User: The target is a ubiquitin-like domain-containing protein.

Target sequence: MSDNENGGSPPPGGEPAAPPAAEHLNIKVTDNNNEVFFKIKRSTKLEKLMNAFCERQGKTMNSVRFLFDGQRVQPTDTPDSLEMADGDTLEVHQEQVGGSF

Starting binder sequence: SLAEEKRRKKAIKKIRKFLLNRFNMPLIIIFDNGAVEEEEEEEEEAELEISAEELLDFLRAALKSLRKRISPEQWQEILNEIRKNGLNIDLN

Here is the predicted structure of the unmutated complex.
């Protein structure tokens, strides 16, 4: 069952295999107030994305944490290692640096 | 054609700049060999790595999100800018 020969199914089914034409993903990064959209290769470390977000928002890498599906994203992760899909969202939360109880 | 592809990419870049400057909405492209898009490098590398159609999808995703949060007058500003740059984009 191929895409072209079946005329592209309009019903629900996501295809199990990623199309070979799209090596880049659109990723939305959000915090409480802002959205930034990134286009990045599936094999590229997210460190560049994380740094770019922090720089544009006036934050330091140490002041925030990035989450995907509730899991902390490391700078060495890639969209592939996290199994991200096109249009996925990273959430940015403030790091608990105060330490007081 | 290649010339039309380059013209569309240049138009898309103008819209991305407009969204950043007018609405503070960054659309950032990350390349393996650089931190962020450079104007001279972008024209050569973007032609090889990312198609105009992929960049339109990128722009479309950001515009759909922005539409939910701005006034009709502000949305009209965006539509006017898109038309001014000769860009056809389906925002259905």
């Amino acid at each position: 069952m191929s895409d072209n020969e079946n005329g592209g199914s309009p019903p629900p089914g996501g295809e199990p295999a990623a199309p070979p034409a799209a090596e880049h993903l659109n990723i939305k990064v959000t915090d409480n107030n802002n959205e930034v959209f990134f286009k990045i290769k599936r094999s590229t470390k997210l460190e560049k994305l994380m740094n770019a977000f922090c720089e544009r928002q006036g934050k330091t890498m140490n002041s925030v944490r990035f989450l995907f599906d509730g899991q902390r994203v490391q700078p060495t992760d890639t969209p592939d290692s996290l199994e991200m899909a096109d249009g996925d969202t990273l959430e940015v939360h403030q790091e608990q640096v105060g330490g007081s109880f | 054609s290649l010339a039309e592809e380059k013209r569309r990419k240049k138009a898309i870049k103008k819209i991305r700049k407009f969204l950043l400057n007018r609405f503070n909405m960054p659309l950032i492209i990350i390349f393996d060999n650089g931190a962020v898009e450079e104007e001279e490098e972008e024209e050569e590398e973007a032609e090889l790595e990312i198609s105009a159609e992929e960049l339109l999808d990128f722009l479309r995703a950001a515009l759909k999100s922005l539409r939910k949060r701005i006034s009709p007058e502000q949305w009209q500003e965006i539509l006017n800018e898109i038309r001014k740059n000769g860009l056809n984009i389906d925002l259905n």

Expert: All structures and outcomes here are predictions, and none comes from a binding measurement.

User: The binder's F58, in its second helix, rests against target N26, F37, F38 and K39. What does F58N do?

Expert: The design scores far below the start, which remains the running best. The binder can no longer be placed reliably, probably because a small polar amide cannot replace a large hydrophobic ring.

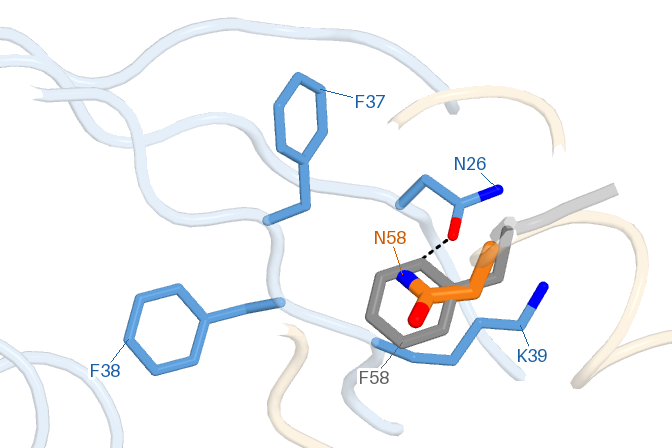
Binder mutation F58N is shown with the old side chain gray, the new one orange, and target N26, F37, F38 and K39 blue. These views use one predicted model apiece and draw its polar contacts as dashes; a bond that most other predictions lack is treated as absent in the text.

User: Binder loop residue E49 grazes target H24. What about E49N?

Expert: It is predicted to be neutral and is not kept. N49 makes no lasting contact, suggesting the original one matters little.

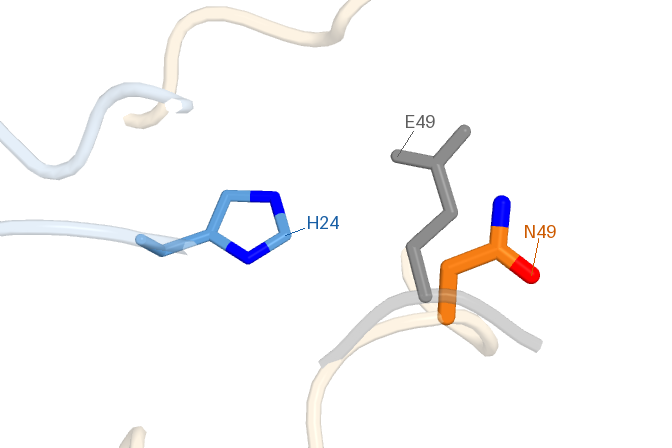
Binder mutation E49N is shown near target H24.

User: What if F58A puts alanine at the binder position facing target N26, F37, F38 and K39?

Expert: Predicted affinity falls sharply, so F58 stays. Again no dependable binding arrangement emerges. Alanine is nonpolar, so this site seems to need bulk as well.

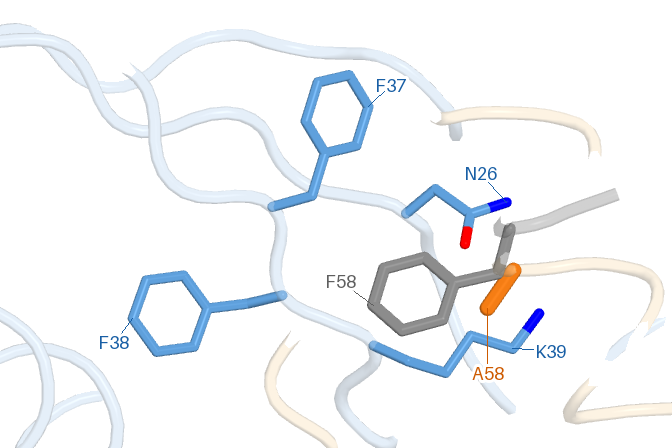
Binder mutation F58A appears with target N26, F37, F38 and K39.

User: A61, also in the binder's second helix, just reaches target F37. How does A61W fare?

Expert: It outperforms the start in silico and becomes the running best. W61 lies against target N26, I27, K28, F37 and G87, and binder L27 gains contact with F37. The broad indole ring likely covers strand surface that a methyl group leaves exposed.

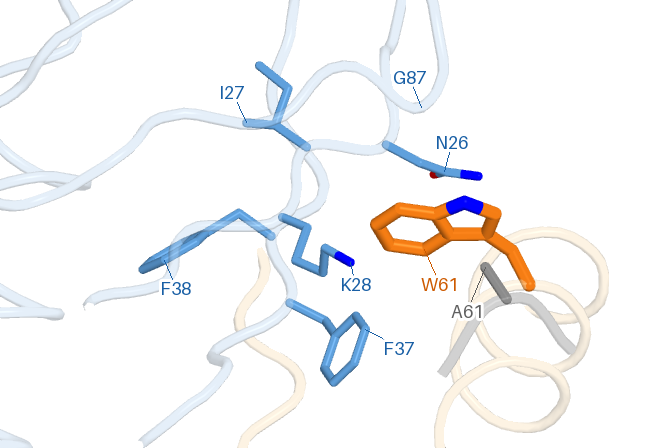
Binder mutation A61W is drawn with target N26, I27, K28, F37, F38 and G87.

User: I29, in the binder's first strand, leans on target K39. What follows from I29L?

Expert: The design scores level with the running best, so I29 stays. Leucine touches the same lysine and apparently serves equally well.

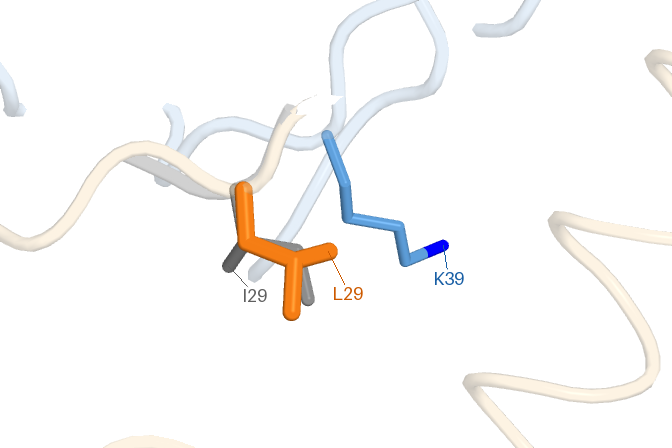
Binder mutation I29L is shown beside target K39.

User: Binder F58 and W61 together cover target N26 to K28, F37 to K39, and G87. What about F58D with W61L?

Expert: The modelled interface deteriorates severely, and both are discarded. The binder's placement becomes uncertain. Burying a carboxylate and losing both rings could each contribute.

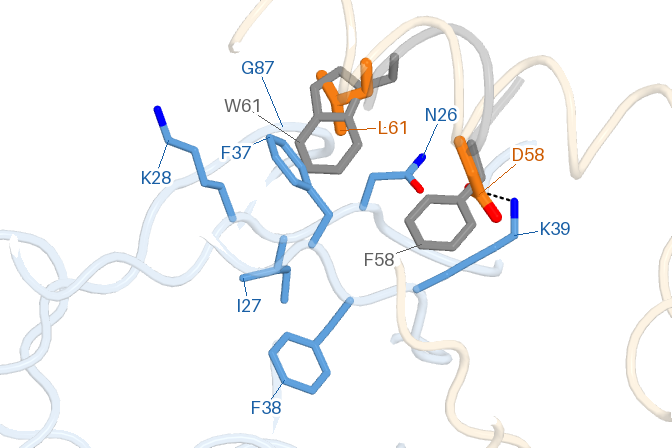
Binder mutations F58D and W61L appear with target residues including N26, K28, F37 and K39.

User: Binder loop residue I50 sits against target H24. Does I50V matter?

Expert: Predicted affinity holds steady, and the running best stands. Valine still reaches H24, so the extra carbon looks dispensable. Binder D57 gains a hydrogen bond to target N26 without evident benefit.

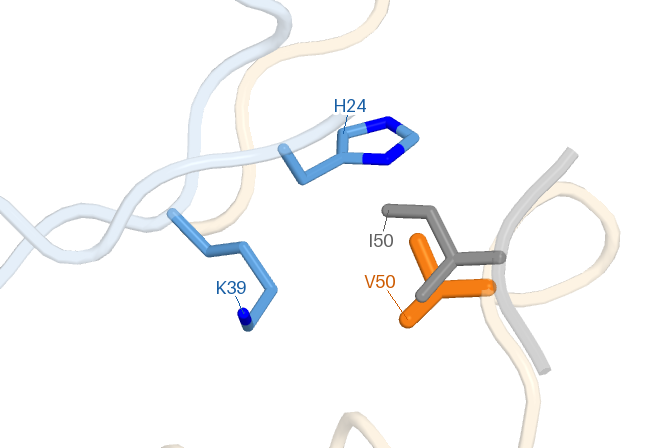
Binder mutation I50V is drawn with target H24 and K39.

User: Binder A62 touches target F37, part of the patch under binder F58. What do F58V and A62R do together?

Expert: They score far below the running best and are dropped. No reliable complex is predicted. Valine may underfill the site, while arginine may crowd target F37, but their effects cannot be separated.

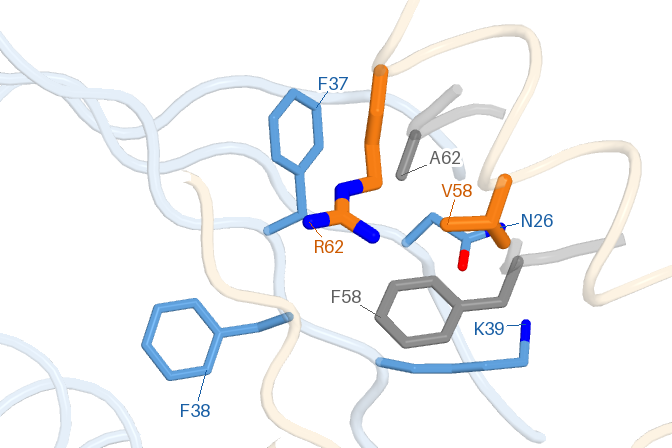
Binder mutations F58V and A62R are shown with target N26, F37, F38 and K39.

User: Binder strand residue I30 nestles among target F38, I40, K48 and L49, while binder W61 covers the patch around target F37. How about I30V with W61S?

Expert: The pair underperforms in silico and is not kept. V30 retains the backbone hydrogen bond to target K39 but loses L49. S61 only skims target N26 and F37, and binder L27 loses its F37 contact. Reduced nonpolar coverage is the likely cost.

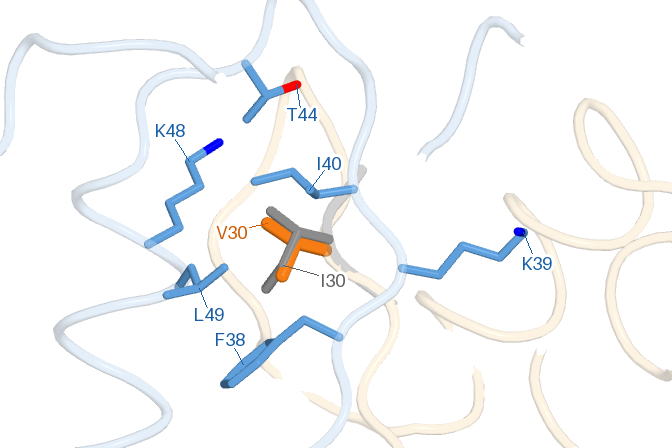
Binder mutation I30V appears among target F38, I40, K48 and L49.

User: With those same contacts as the starting point, what about binder mutations I30T and W61L?

Expert: Predicted affinity falls, so neither carries forward. T30 keeps the backbone bond, but its side chain meets only target F38, and L61 reaches just target N26 and F37. Threonine is probably too small or polar for its hollow, and leucine too short to match tryptophan, though either could dominate.

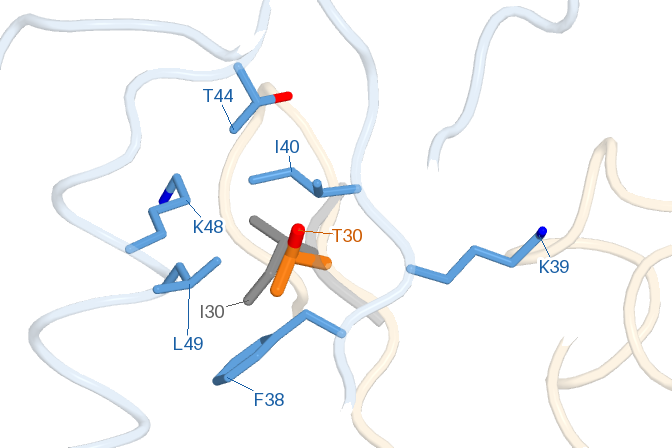
Binder mutation I30T appears among target F38, I40, K48 and L49.

User: Binder I50 contacts target H24, and binder F58 contacts target N26 and F37 to K39. What happens with I50T plus F58A?

Expert: The combination is predicted to be strongly deleterious and is set aside. A58 touches only target K39. Binder T50 and E54 form hydrogen bonds to target H24, which apparently cannot make up for the missing ring.

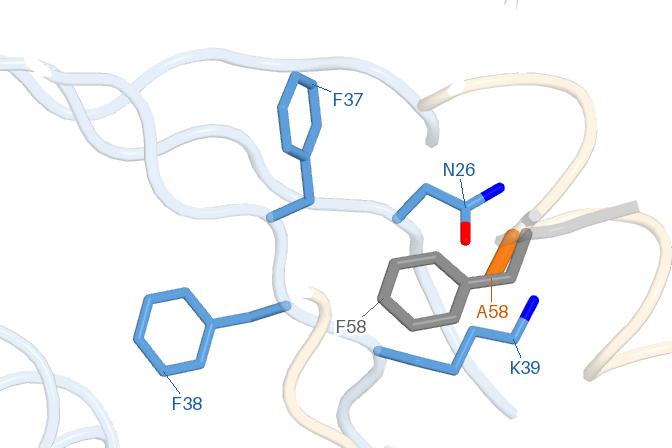
Binder mutation F58A is drawn with target N26, F37, F38 and K39.

User: Binder strand residue I28 touches target V36 and F38, and its backbone pairs with F37 and K39. What does I28V change?

Expert: The design scores about the same, so I28 stays. V28 keeps the backbone hydrogen bonds and contacts target F38 and R56. Valine is also beta-branched, which probably preserves the strand pairing.

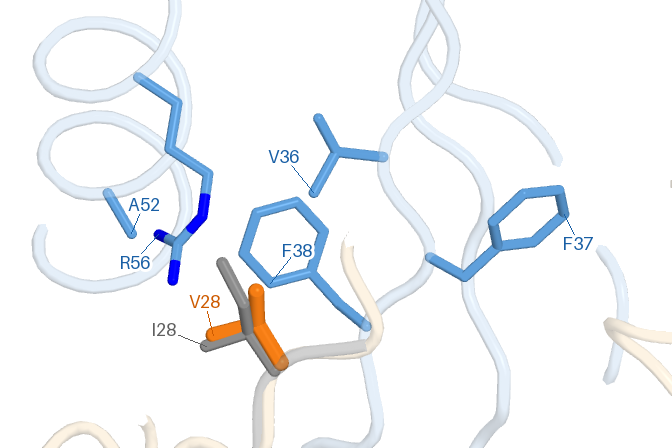
Binder mutation I28V is shown with target V36, F37, F38 and R56.

User: L20, in the binder's first helix, brushes target R56. And L20Y?

Expert: It is predicted to be neutral and is not adopted. Tyrosine settles against R56, while binder D32 loses its hydrogen bond to target T44. These changes may be minor or may cancel.

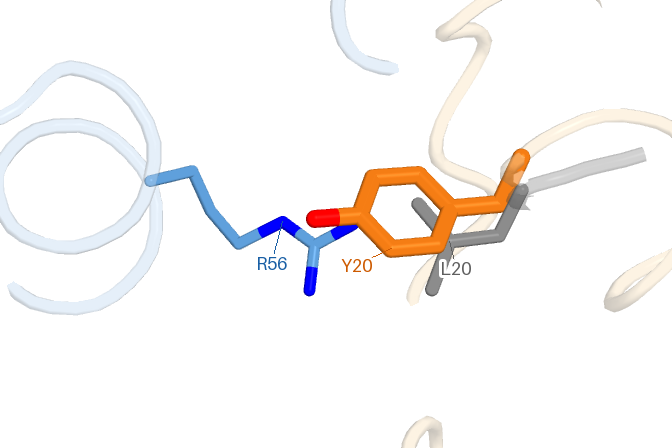
Binder mutation L20Y appears beside target R56.

User: The binder's F58 and W61 rings share target N26 and F37. What about F58L with W61D?

Expert: The modelled interface deteriorates, and both rings stay. L58 keeps target N26, F37 and K39 but loses F38. D61 touches target F37 and hydrogen-bonds to N26, giving up I27, K28 and G87. Leucine may partly substitute for phenylalanine, but new polar bonds seem not to repay the lost packing.

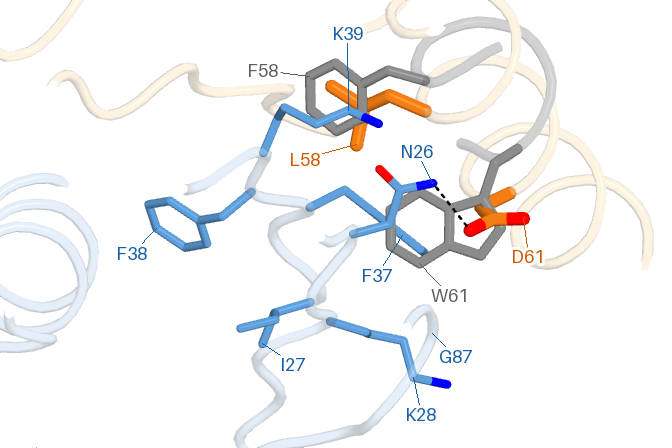
Binder mutations F58L and W61D are drawn with target residues including N26, F37, F38 and K39.

User: Binder I28 lies on target V36 and F38, and binder W61 spans target N26 to K28, F37 and G87. How do I28F and W61N fare?

Expert: They underperform heavily in silico and are discarded. F28 adds target A52 and R56, while N61 hardly reaches N26 and F37. Losing the indole probably hurts, and F28 may fit awkwardly, but the contacts do not explain the size of the drop.

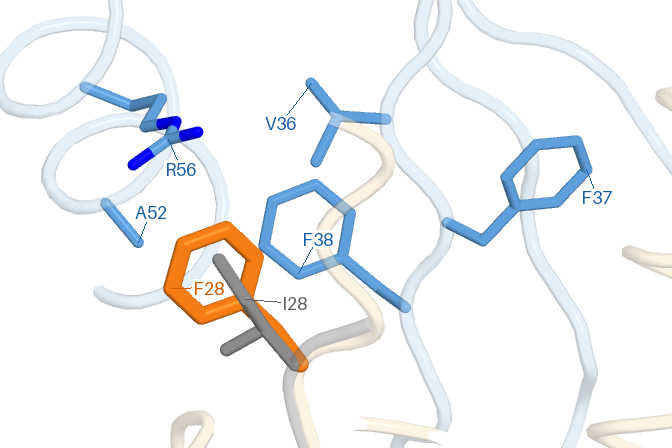
Binder mutation I28F is shown with target V36, F38, A52 and R56.

User: Binder helix residue E54 has glancing contact with target H24 and K39. What does E54A do?

Expert: Predicted affinity is essentially unchanged, as is the running best. A54 only brushes K39, so the glutamate seems to contribute little here.

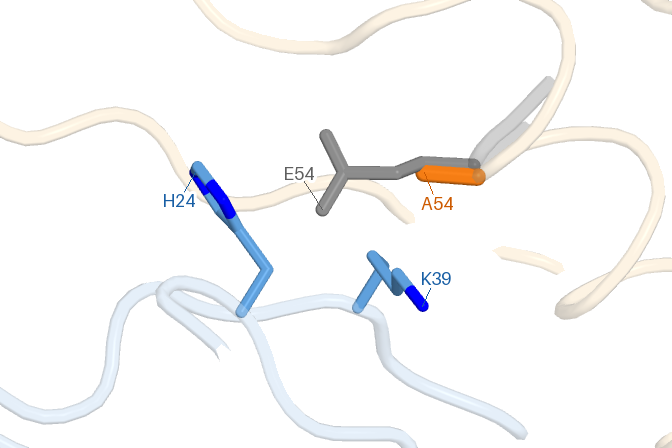
Binder mutation E54A appears near target H24 and K39.

User: Binder loop residue D32 forms a salt bridge with target K41 and a hydrogen bond with T44. What about D32A?

Expert: The design scores on a par with the running best and is not kept. Both bonds disappear, while binder E49 gains a hydrogen bond to target H24. Water competes for exposed polar groups, which may explain why the loss is tolerated.

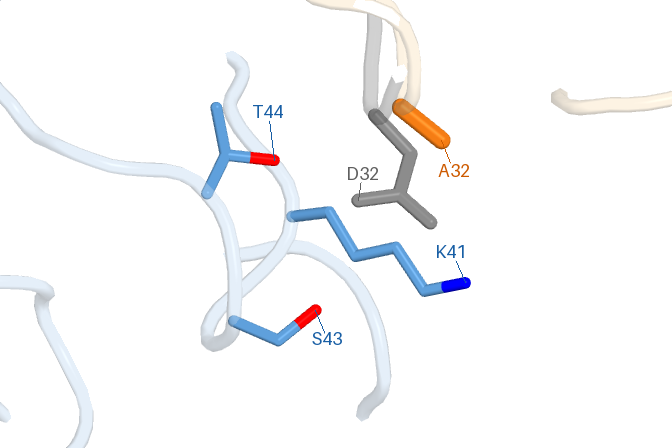
Binder mutation D32A is drawn with target K41, S43 and T44.

User: Binder I29 meets target K39, and binder I30 meets target F38, I40, K48 and L49. What if I29L and I30V are combined?

Expert: The pair is predicted to be neutral, and both isoleucines stay. L29 keeps K39, while V30 keeps F38, I40 and its backbone bond but loses K48 and L49. This suggests that W61S is the main liability in the earlier design with I30V.

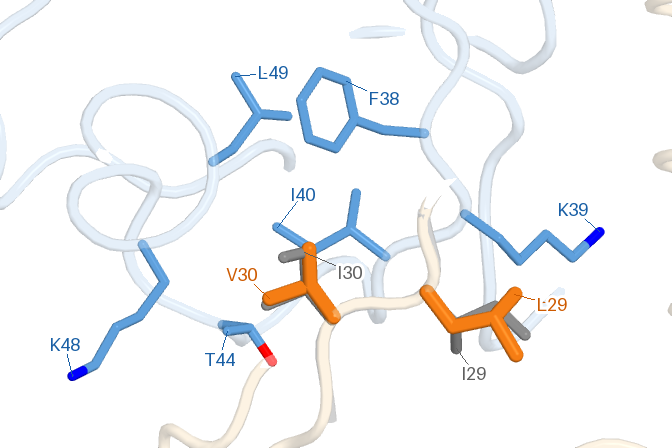
Binder mutations I29L and I30V appear with target F38, K39, I40, K48 and L49.

User: Binder loop residue E38 has no stable target contact, and binder helix residue S65 touches target F37 and hydrogen-bonds to E35. What do E38R and S65D do?

Expert: The design scores above the running best and replaces it. Binder R38 forms a salt bridge with target E55, and binder D65 forms one with target K28 while still touching F37. Binder E39 also pairs with target R56. These attractions plausibly outweigh having R38 near target R56 and D65 near target E35, though neither mutation can be credited alone.

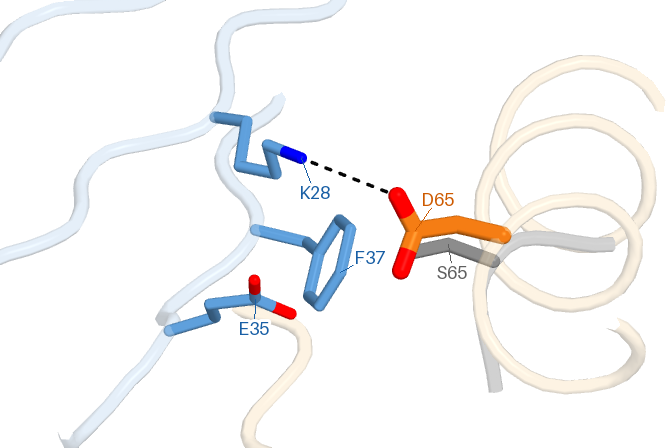
Binder mutation S65D is shown with target K28, E35 and F37.

User: Which design is best overall?

Expert: The one carrying E38R, A61W and S65D. It scores far above the start, and its interface is predicted with confidence.

Final sequence: SLAEEKRRKKAIKKIRKFLLNRFNMPLIIIFDNGAVEREEEEEEEAELEISAEELLDFLRWALKDLRKRISPEQWQEILNEIRKNGLNIDLN

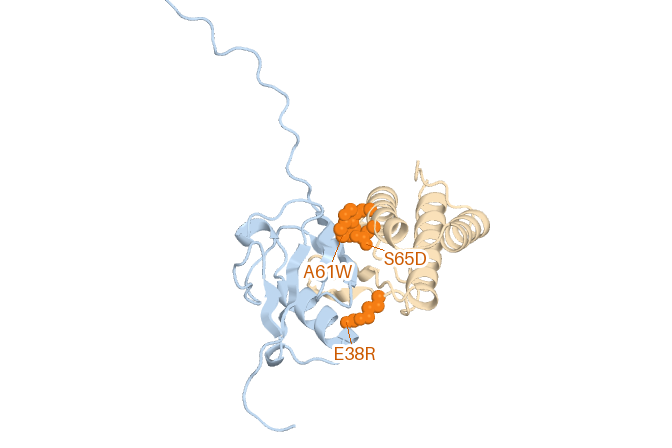
The whole final complex shows the target in pale blue, the binder in pale orange, and the E38R, A61W and S65D side chains as orange spheres.

User: What does this target want from a binder?

Expert: The predictions favor a binder strand that pairs its backbone with target F37 and K39, with branched hydrophobic side chains at binder positions 28 and 30 against target F38. Isoleucine or valine serves at either. They also favor large aromatics on the binder's second helix, F58 and W61, around target F37. Small or polar replacements at 58 are the clearest thing to avoid, and every design that gives up W61 underperforms, though always alongside another mutation.

Around that core, the predictions favor binder R38 and D65 together, opposite target E55 and K28. Binder positions 20, 29, 32, 49, 50 and 54 tolerate the single mutations tried, and extra hydrogen bonds at the rim are not expected to compensate for lost aromatic packing.